Scientist: The target is a CoA-binding domain-containing protein from an Ignavibacteriales bacterium.

Target sequence: MRSYMKTVSKAQIDNFMSQKKIAIVGFSRNPKDFTRNLSKDLSVRGYELYPVNPNANEIEGKKCYSNVNSIEDEINAAMIFTKGETLSANLDEAVNKGIKNIWLNFDQKFSSDVITKIEKYEKQGTNVIHGFCPYMFIEDPQFFHKAHRFFKKLFGSFPG

Starting minibinder: SRRPRVRAMYDRFKMREGEYDEMKREGAPEAELRAVYAEMNMMLNATLEEARIMLEEERRARQ

Computed backbone of the complex, before any changes:
Amino acid sequence: MRSYMKTVSKAQIDNFMSQKKIAIVGFSRNPKDFTRNLSKDLSVRGYELYPVNPNANEIEGKKCYSNVNSIEDEINAAMIFTKGETLSANLDEAVNKGIKNIWLNFDQKFSSDVITKIEKYEKQGTNVIHGFCPYMFIEDPQFFHKAHRFFKKLFGSFPG
Amino acid sequence: SRRPRVRAMYDRFKMREGEYDEMKREGAPEAELRAVYAEMNMMLNATLEEARIMLEEERRARQ
């Protein structure tokens, strides 16, 4: 019988969100991308973020780490937004660094290799969150308002 | 052109948002509301990405 990935519990989410220092793996150089908006919203809420992107040394004047291992501060949470083989490697890197709380963005299909690793690391005690968008637990009414304004302008809706 | 697809994706998001608002007004369980909220977030993020690609294509076409 094939195993299903374990359903993420509220306790797992609460444990992750209690971590104040979060590595953002796959931090985009594009200021309009999802990881940039999410990181801004997390920062406003008091989270300390560690952007990770091997293709940048800094983004908007702030240090950007080449990998999670280069982060000198103790961190115990990472959100991983990379894809495919890179996602698989980044998951291993985070676990090997000792990060116990890992959030994988559900907005991508996981390979069987990644699914196998998720099951393995969960059995070893890593809190792996999948199947949920972080915005589910980071209420941001500004995100929806900004999006509505954007599309209203794009498609030309006026009062009257 | 991507415009019709972006429009359809945005309309689908708005429809789901209306359903979410109705569920909230009717007192749906919190777990159900959170699941729909996450779905709305995923739909909106996908729509925004499609719109970004659309706008880049339109910008290139004007050059």

All structures and binding effects here come from computation, not measurement.

What does serine in place of Arg52, in the binder's second helix, do?

Colleague: It is predicted to be harmless. Neither side chain holds a steady contact with the target, which may explain why little changes. The starting sequence remains the working design.

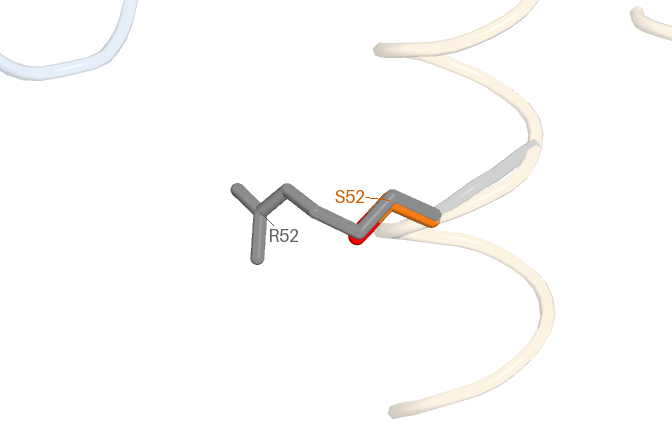
Serine in place of Arg52, with the old side chain gray and the new one orange; target residues, blue in close-ups, are too distant to appear. In every panel, a dashed line is a polar contact in that particular model; a bond that most other predictions lack is treated as absent in the text.

Scientist: What about proline in place of Glu17 in the first helix, with phenylalanine in place of Leu55 in the second?

Colleague: Computed binding goes down, so both are dropped. Glu17 hydrogen-bonds to the target's His148 and Leu55 rests against its Phe150, but the variant cannot be placed reliably. Proline cannot make that bond and may distort the helix, though neither replacement is tested alone.

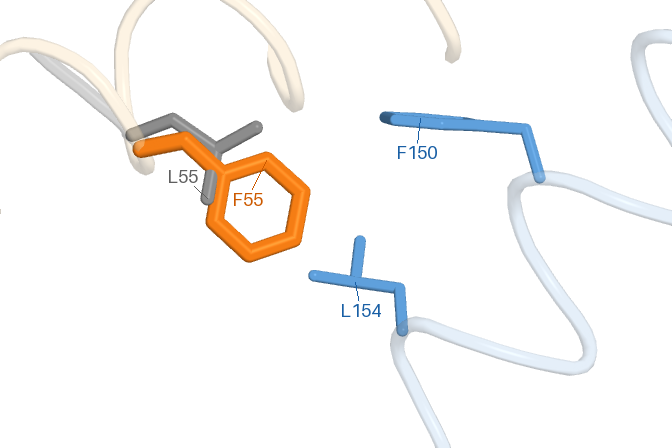
Phenylalanine in place of Leu55, beside target Phe150 and Leu154.

Scientist: And phenylalanine in place of Ala38, in the second helix?

Colleague: This step is predicted to be helpful and enters the working design. Alanine touches the target's Met136, whereas the ring reaches its Val8, Ser9, Lys10, Ile13 and Phe137, probably filling space a methyl group leaves empty. The binder shifts, its Arg34 trading a hydrogen bond to the target's Met136 backbone for a salt bridge with target Asp14. Binder Asn41 now bonds to that backbone.

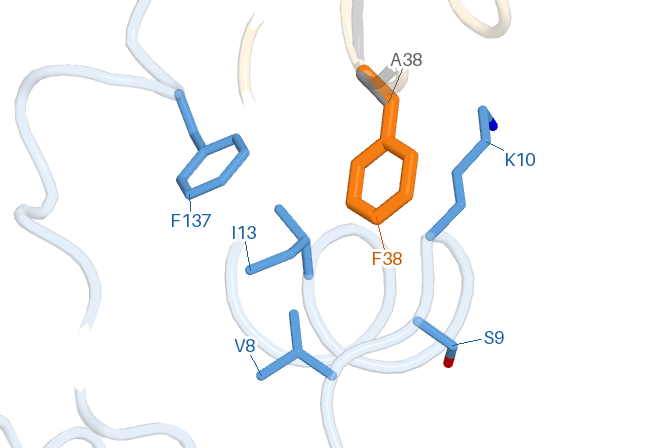
Phenylalanine in place of Ala38, among target Val8, Ser9, Lys10, Ile13 and Phe137.

Scientist: How does histidine in place of Asp21, in the first helix, fare?

Colleague: Computed binding goes up, and the histidine is kept. Neither residue touches the target steadily at this stage, so the contacts leave the gain unexplained.

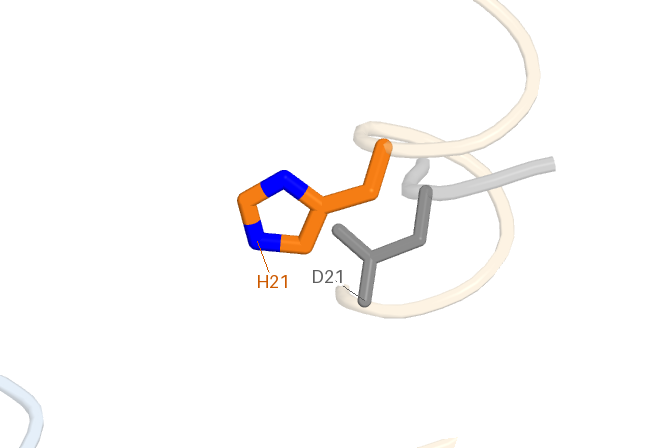
Histidine in place of Asp21, with no target residue near enough to draw.

Scientist: What happens with valine in place of Tyr10, in the same helix?

Colleague: It is predicted to be very harmful, and tyrosine stays. Tyr10 hydrogen-bonds to the target's His148 and lies against that residue, Phe151 and Phe155. Valine keeps target Phe151 and picks up Phe158, but losing the ring's reach and its hydroxyl seems costly in this setting.

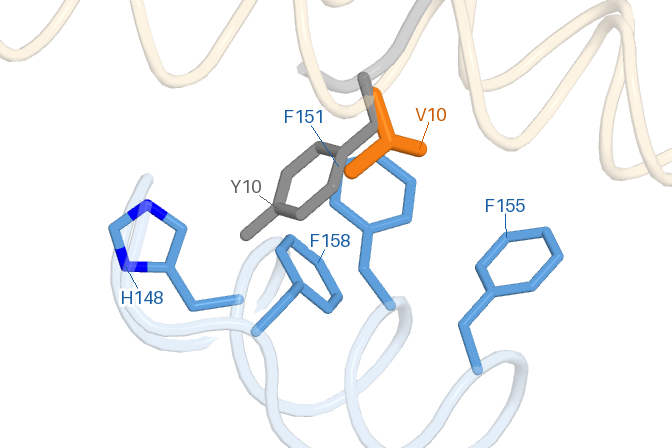
Valine in place of Tyr10, with target His148, Phe151, Phe155 and Phe158.

Scientist: And glutamine in place of Leu48, in the second helix?

Colleague: Computed binding goes down, so leucine is retained. It sits against the target's Phe150 and Phe151, while glutamine meets only Phe151. A polar amide is probably a poorer partner for these oily rings.

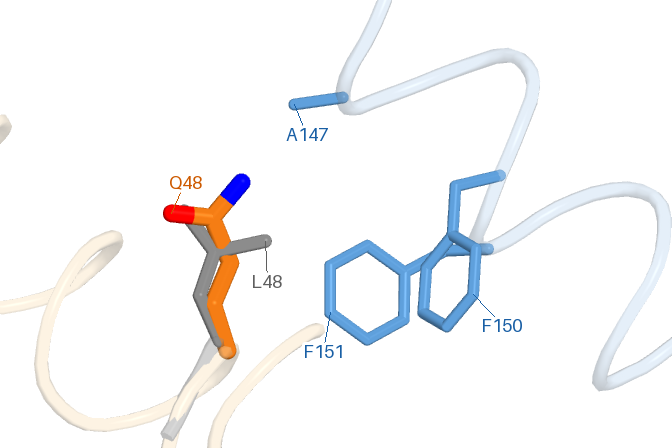
Glutamine in place of Leu48, near target Ala147, Phe150 and Phe151.

Scientist: What about serine in place of Arg7, in the first helix?

Colleague: The replacement is predicted to be harmless, though it is not adopted. Both residues touch the target's Phe155, suggesting that this contact needs neither arginine's length nor its charge.

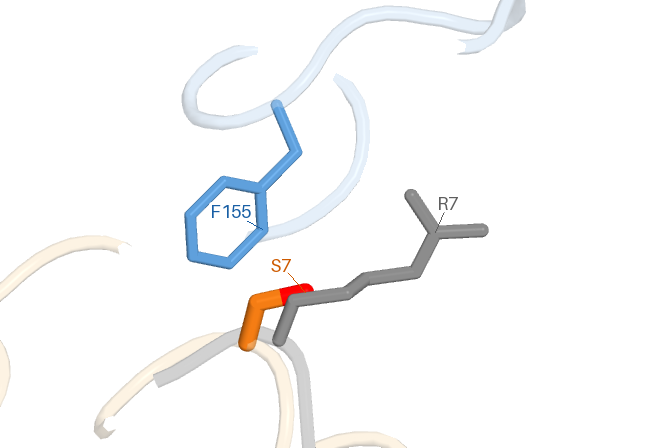
Serine in place of Arg7, beside target Phe155.

Scientist: Further along that helix, what does arginine in place of Phe13 do?

Colleague: Computed binding goes down sharply, and the step is discarded. Phe13 nestles against the target's Phe144 and His148, and with arginine no dependable bound arrangement emerges. Burying a charge against those rings is a likely penalty.

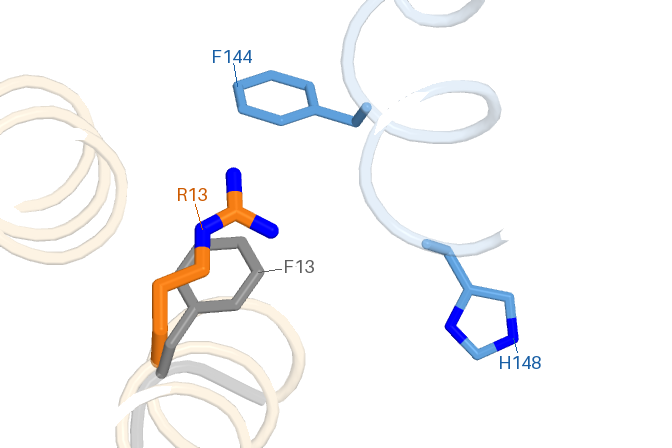
Arginine in place of Phe13, with target Phe144 and His148.

Scientist: And tyrosine in place of Phe13, plus lysine in place of Met40 in the second helix?

Colleague: Together they are predicted to be harmless, and the working design stays as it is. Both original residues press against the target's Phe144, whereas their replacements only graze it, and position 13 loses target His148. Keeping an aromatic ring may help, but the thinner contacts do not explain the unchanged outcome.

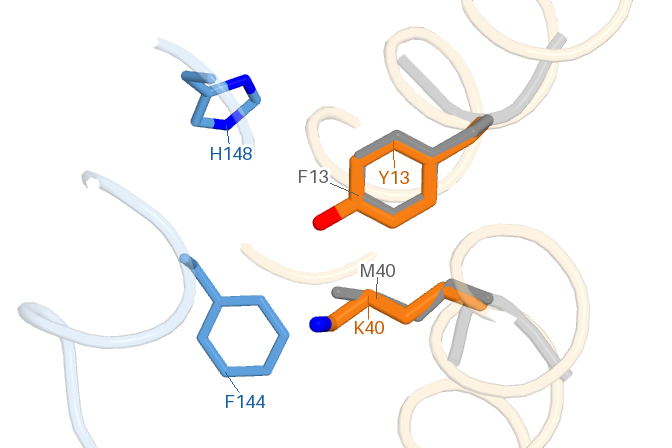
Tyrosine in place of Phe13 and lysine in place of Met40, near target Phe144 and His148.

Scientist: How about phenylalanine in place of Met42, in the second helix?

Colleague: That is predicted to be very harmful, so methionine remains. It fits against the target's Val8 and Phe132, while the variant's placement is uncertain. A rigid ring may not fit where a flexible chain does.

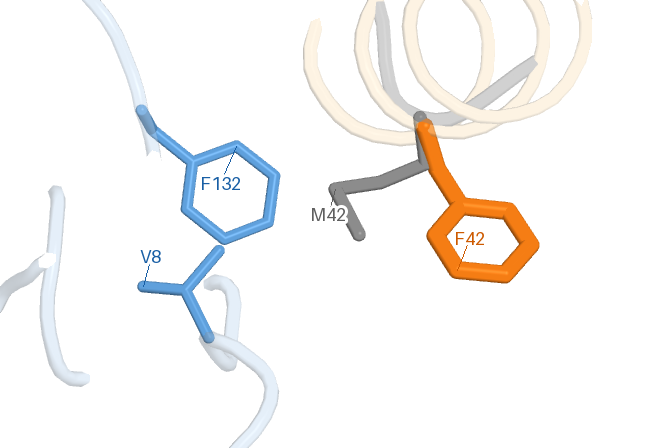
Phenylalanine in place of Met42, beside target Val8 and Phe132.

Scientist: What comes of glutamate in place of Phe13?

Colleague: Computed binding goes down a long way, and phenylalanine stays. Glutamate only brushes the target's Phe144 and His148, both partners of the original ring. Taken with the arginine result, this suggests that neither charge suits the position.

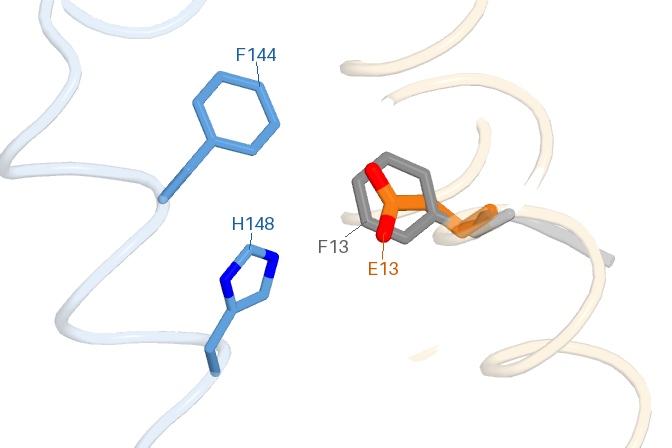
Glutamate in place of Phe13, with target Phe144 and His148.

Scientist: What about leucine in place of Tyr10 and arginine in place of Lys24 in the first helix, with aspartate in place of Tyr37 in the second?

Colleague: The combination is predicted to be very harmful and is dropped. In the working design, Tyr37 hydrogen-bonds to the target's backbone at Met136 and Glu139 and leans on its Phe137, Glu139 and Phe144. Binder Lys24 just skims that glutamate. The variant has no reliable placement. Losing both tyrosines' rings and hydrogen bonds is a plausible cause, but the blame cannot be divided.

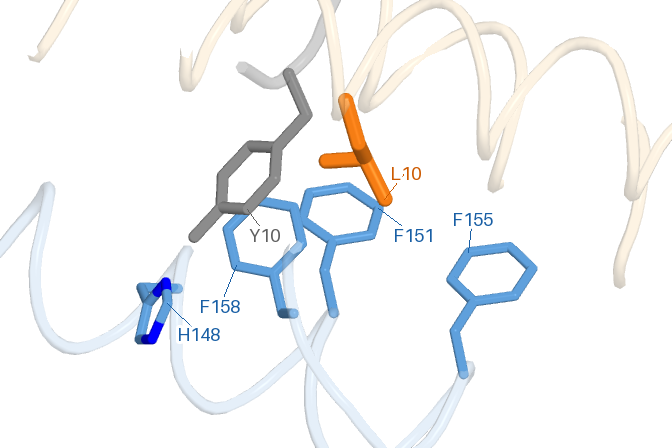
Leucine in place of Tyr10, with target His148, Phe151, Phe155 and Phe158.

Scientist: And aspartate in place of Ala51, in the second helix?

Colleague: Computed binding goes down steeply, so alanine is kept. Its methyl group tucks against the target's Phe150 and Phe151, where a carboxylate would probably shed water without finding a polar partner. How this variant would sit is unclear.

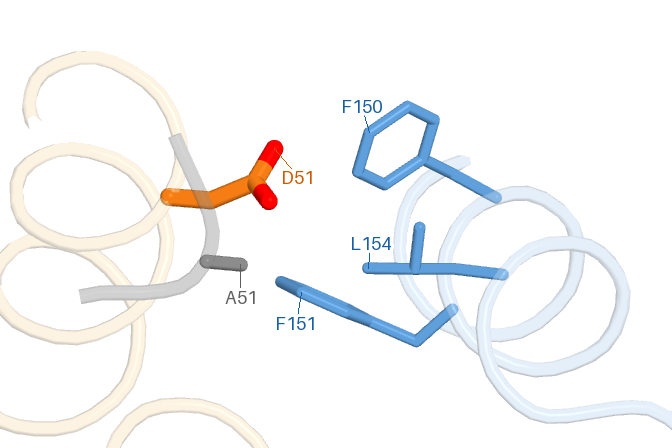
Aspartate in place of Ala51, near target Phe150, Phe151 and Leu154.

Scientist: What follows from arginine in place of Tyr20 in the first helix, with glutamate in place of Phe38 and tryptophan in place of Met42?

Colleague: This step is predicted to be very harmful, and none of it carries forward. The binder shifts, position 20 loses its hydrogen bond to target Glu139, and glutamate keeps none of the contacts of binder Phe38. Tryptophan retains target Phe132 but not Val8. Any of these losses could contribute.

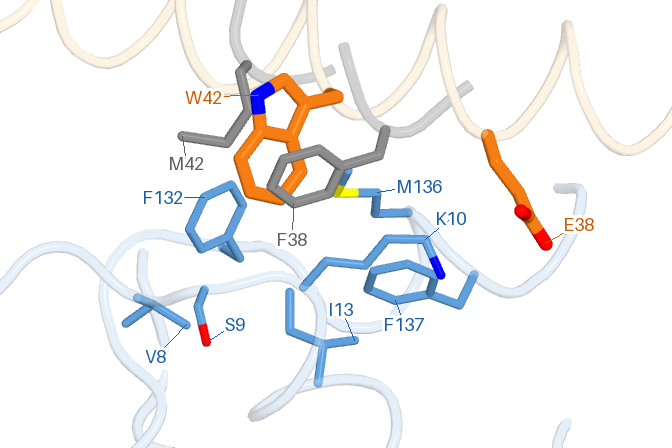
Tryptophan in place of Met42 and glutamate in place of Phe38, with target residues including Val8, Lys10, Phe132 and Phe137.

Scientist: How about valine in place of Tyr10, now with tryptophan in place of Asn41 in the second helix?

Colleague: Computed binding goes up, and both join the working design. Asn41 bonds to the target's Met136 backbone and touches its Met136, Phe137 and Phe144. Tryptophan bonds to the target's Tyr135 backbone and covers its Tyr135, Met136 and Phe143. The binder shifts, leaving Val10 on target Phe151, while binder Phe13 exchanges target His148 for Phe143, Ala147 and Phe151.

Valine alone is predicted to be very harmful in the same design, so tryptophan makes the difference, perhaps by seating the binder against more nonpolar surface. Whether valine helps alongside it is unknown.

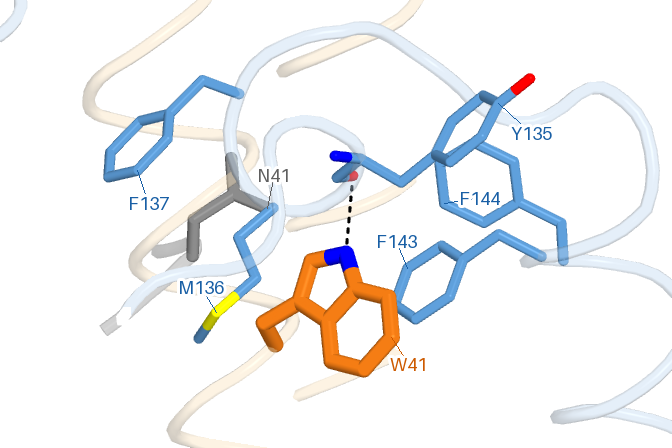
Tryptophan in place of Asn41, among target Tyr135, Met136, Phe137, Phe143 and Phe144.

Scientist: And isoleucine in place of both Leu44 and Asn45, with alanine in place of Met54, all in the second helix?

Colleague: They are predicted to be helpful as a group and are kept. Leu44 contacts the target's Phe143, Ala147 and Phe151, and isoleucine retains only Phe151. Ile45 gains a light touch on target Met136, while Ala54 gives up methionine's faint contact with target Leu154. Elsewhere, binder Glu32 gains a salt bridge to target Lys10, though binder Arg3 loses its hydrogen bond to the Leu154 backbone. The benefit may lie in this wider adjustment, and no single replacement can be credited.

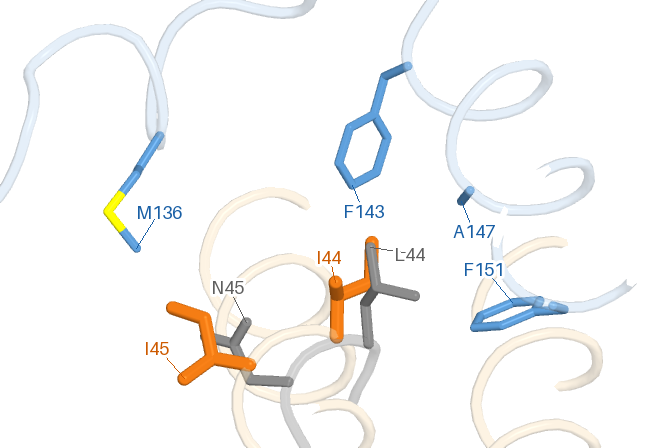
Isoleucine in place of Leu44 and Asn45, with target Met136, Phe143, Ala147 and Phe151.

Scientist: Which design comes out best overall?

Colleague: The one carrying Val10, His21, Phe38, Trp41, Ile44, Ile45 and Ala54. Its computed binding is far above the starting design's, and its interface is predicted with confidence.

Final sequence: SRRPRVRAMVDRFKMREGEYHEMKREGAPEAELRAVYFEMWMMIIATLEEARIALEEERRARQ

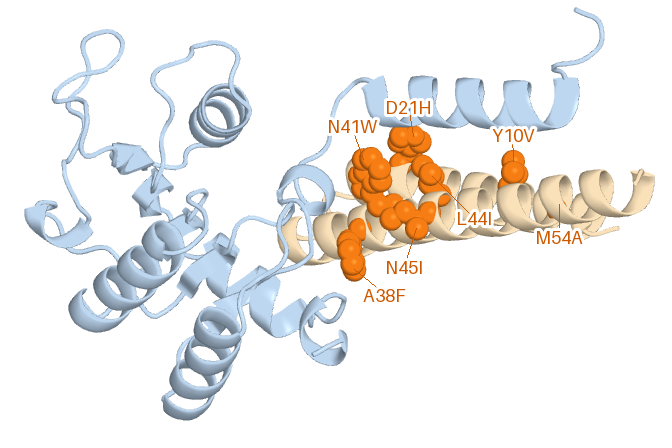
The whole final complex, with the target pale blue, the binder pale orange and side chains that differ from the start as orange spheres.

Scientist: What does this target want from a binder?

Colleague: The predictions favor nonpolar cover for its phenylalanine-rich surface. That means an aromatic ring at binder position 13, facing target Phe143, Phe144 and Phe151, phenylalanine at 38 near target Val8 and Phe137, and tryptophan at 41 against target Met136 and Phe143. They also favor keeping the binder's flexible Met42, oily Leu48 and small Ala51.

Around that core, the best model has hydrogen bonds from binder Glu17, Tyr20 and Tyr37 to target His148, Glu139 and the Asp140 backbone, respectively. Binder Lys24, Glu32 and Arg34 form salt bridges with target Glu139, Lys10 and Asp14. None of these binder residues is tested alone.

The predictions argue against charge at binder position 13, aspartate at 51, glutamine at 48 and bulky rings at 42. Shrinking Tyr10 fares well only alongside Trp41, so each replacement needs judging together with the rest of the design.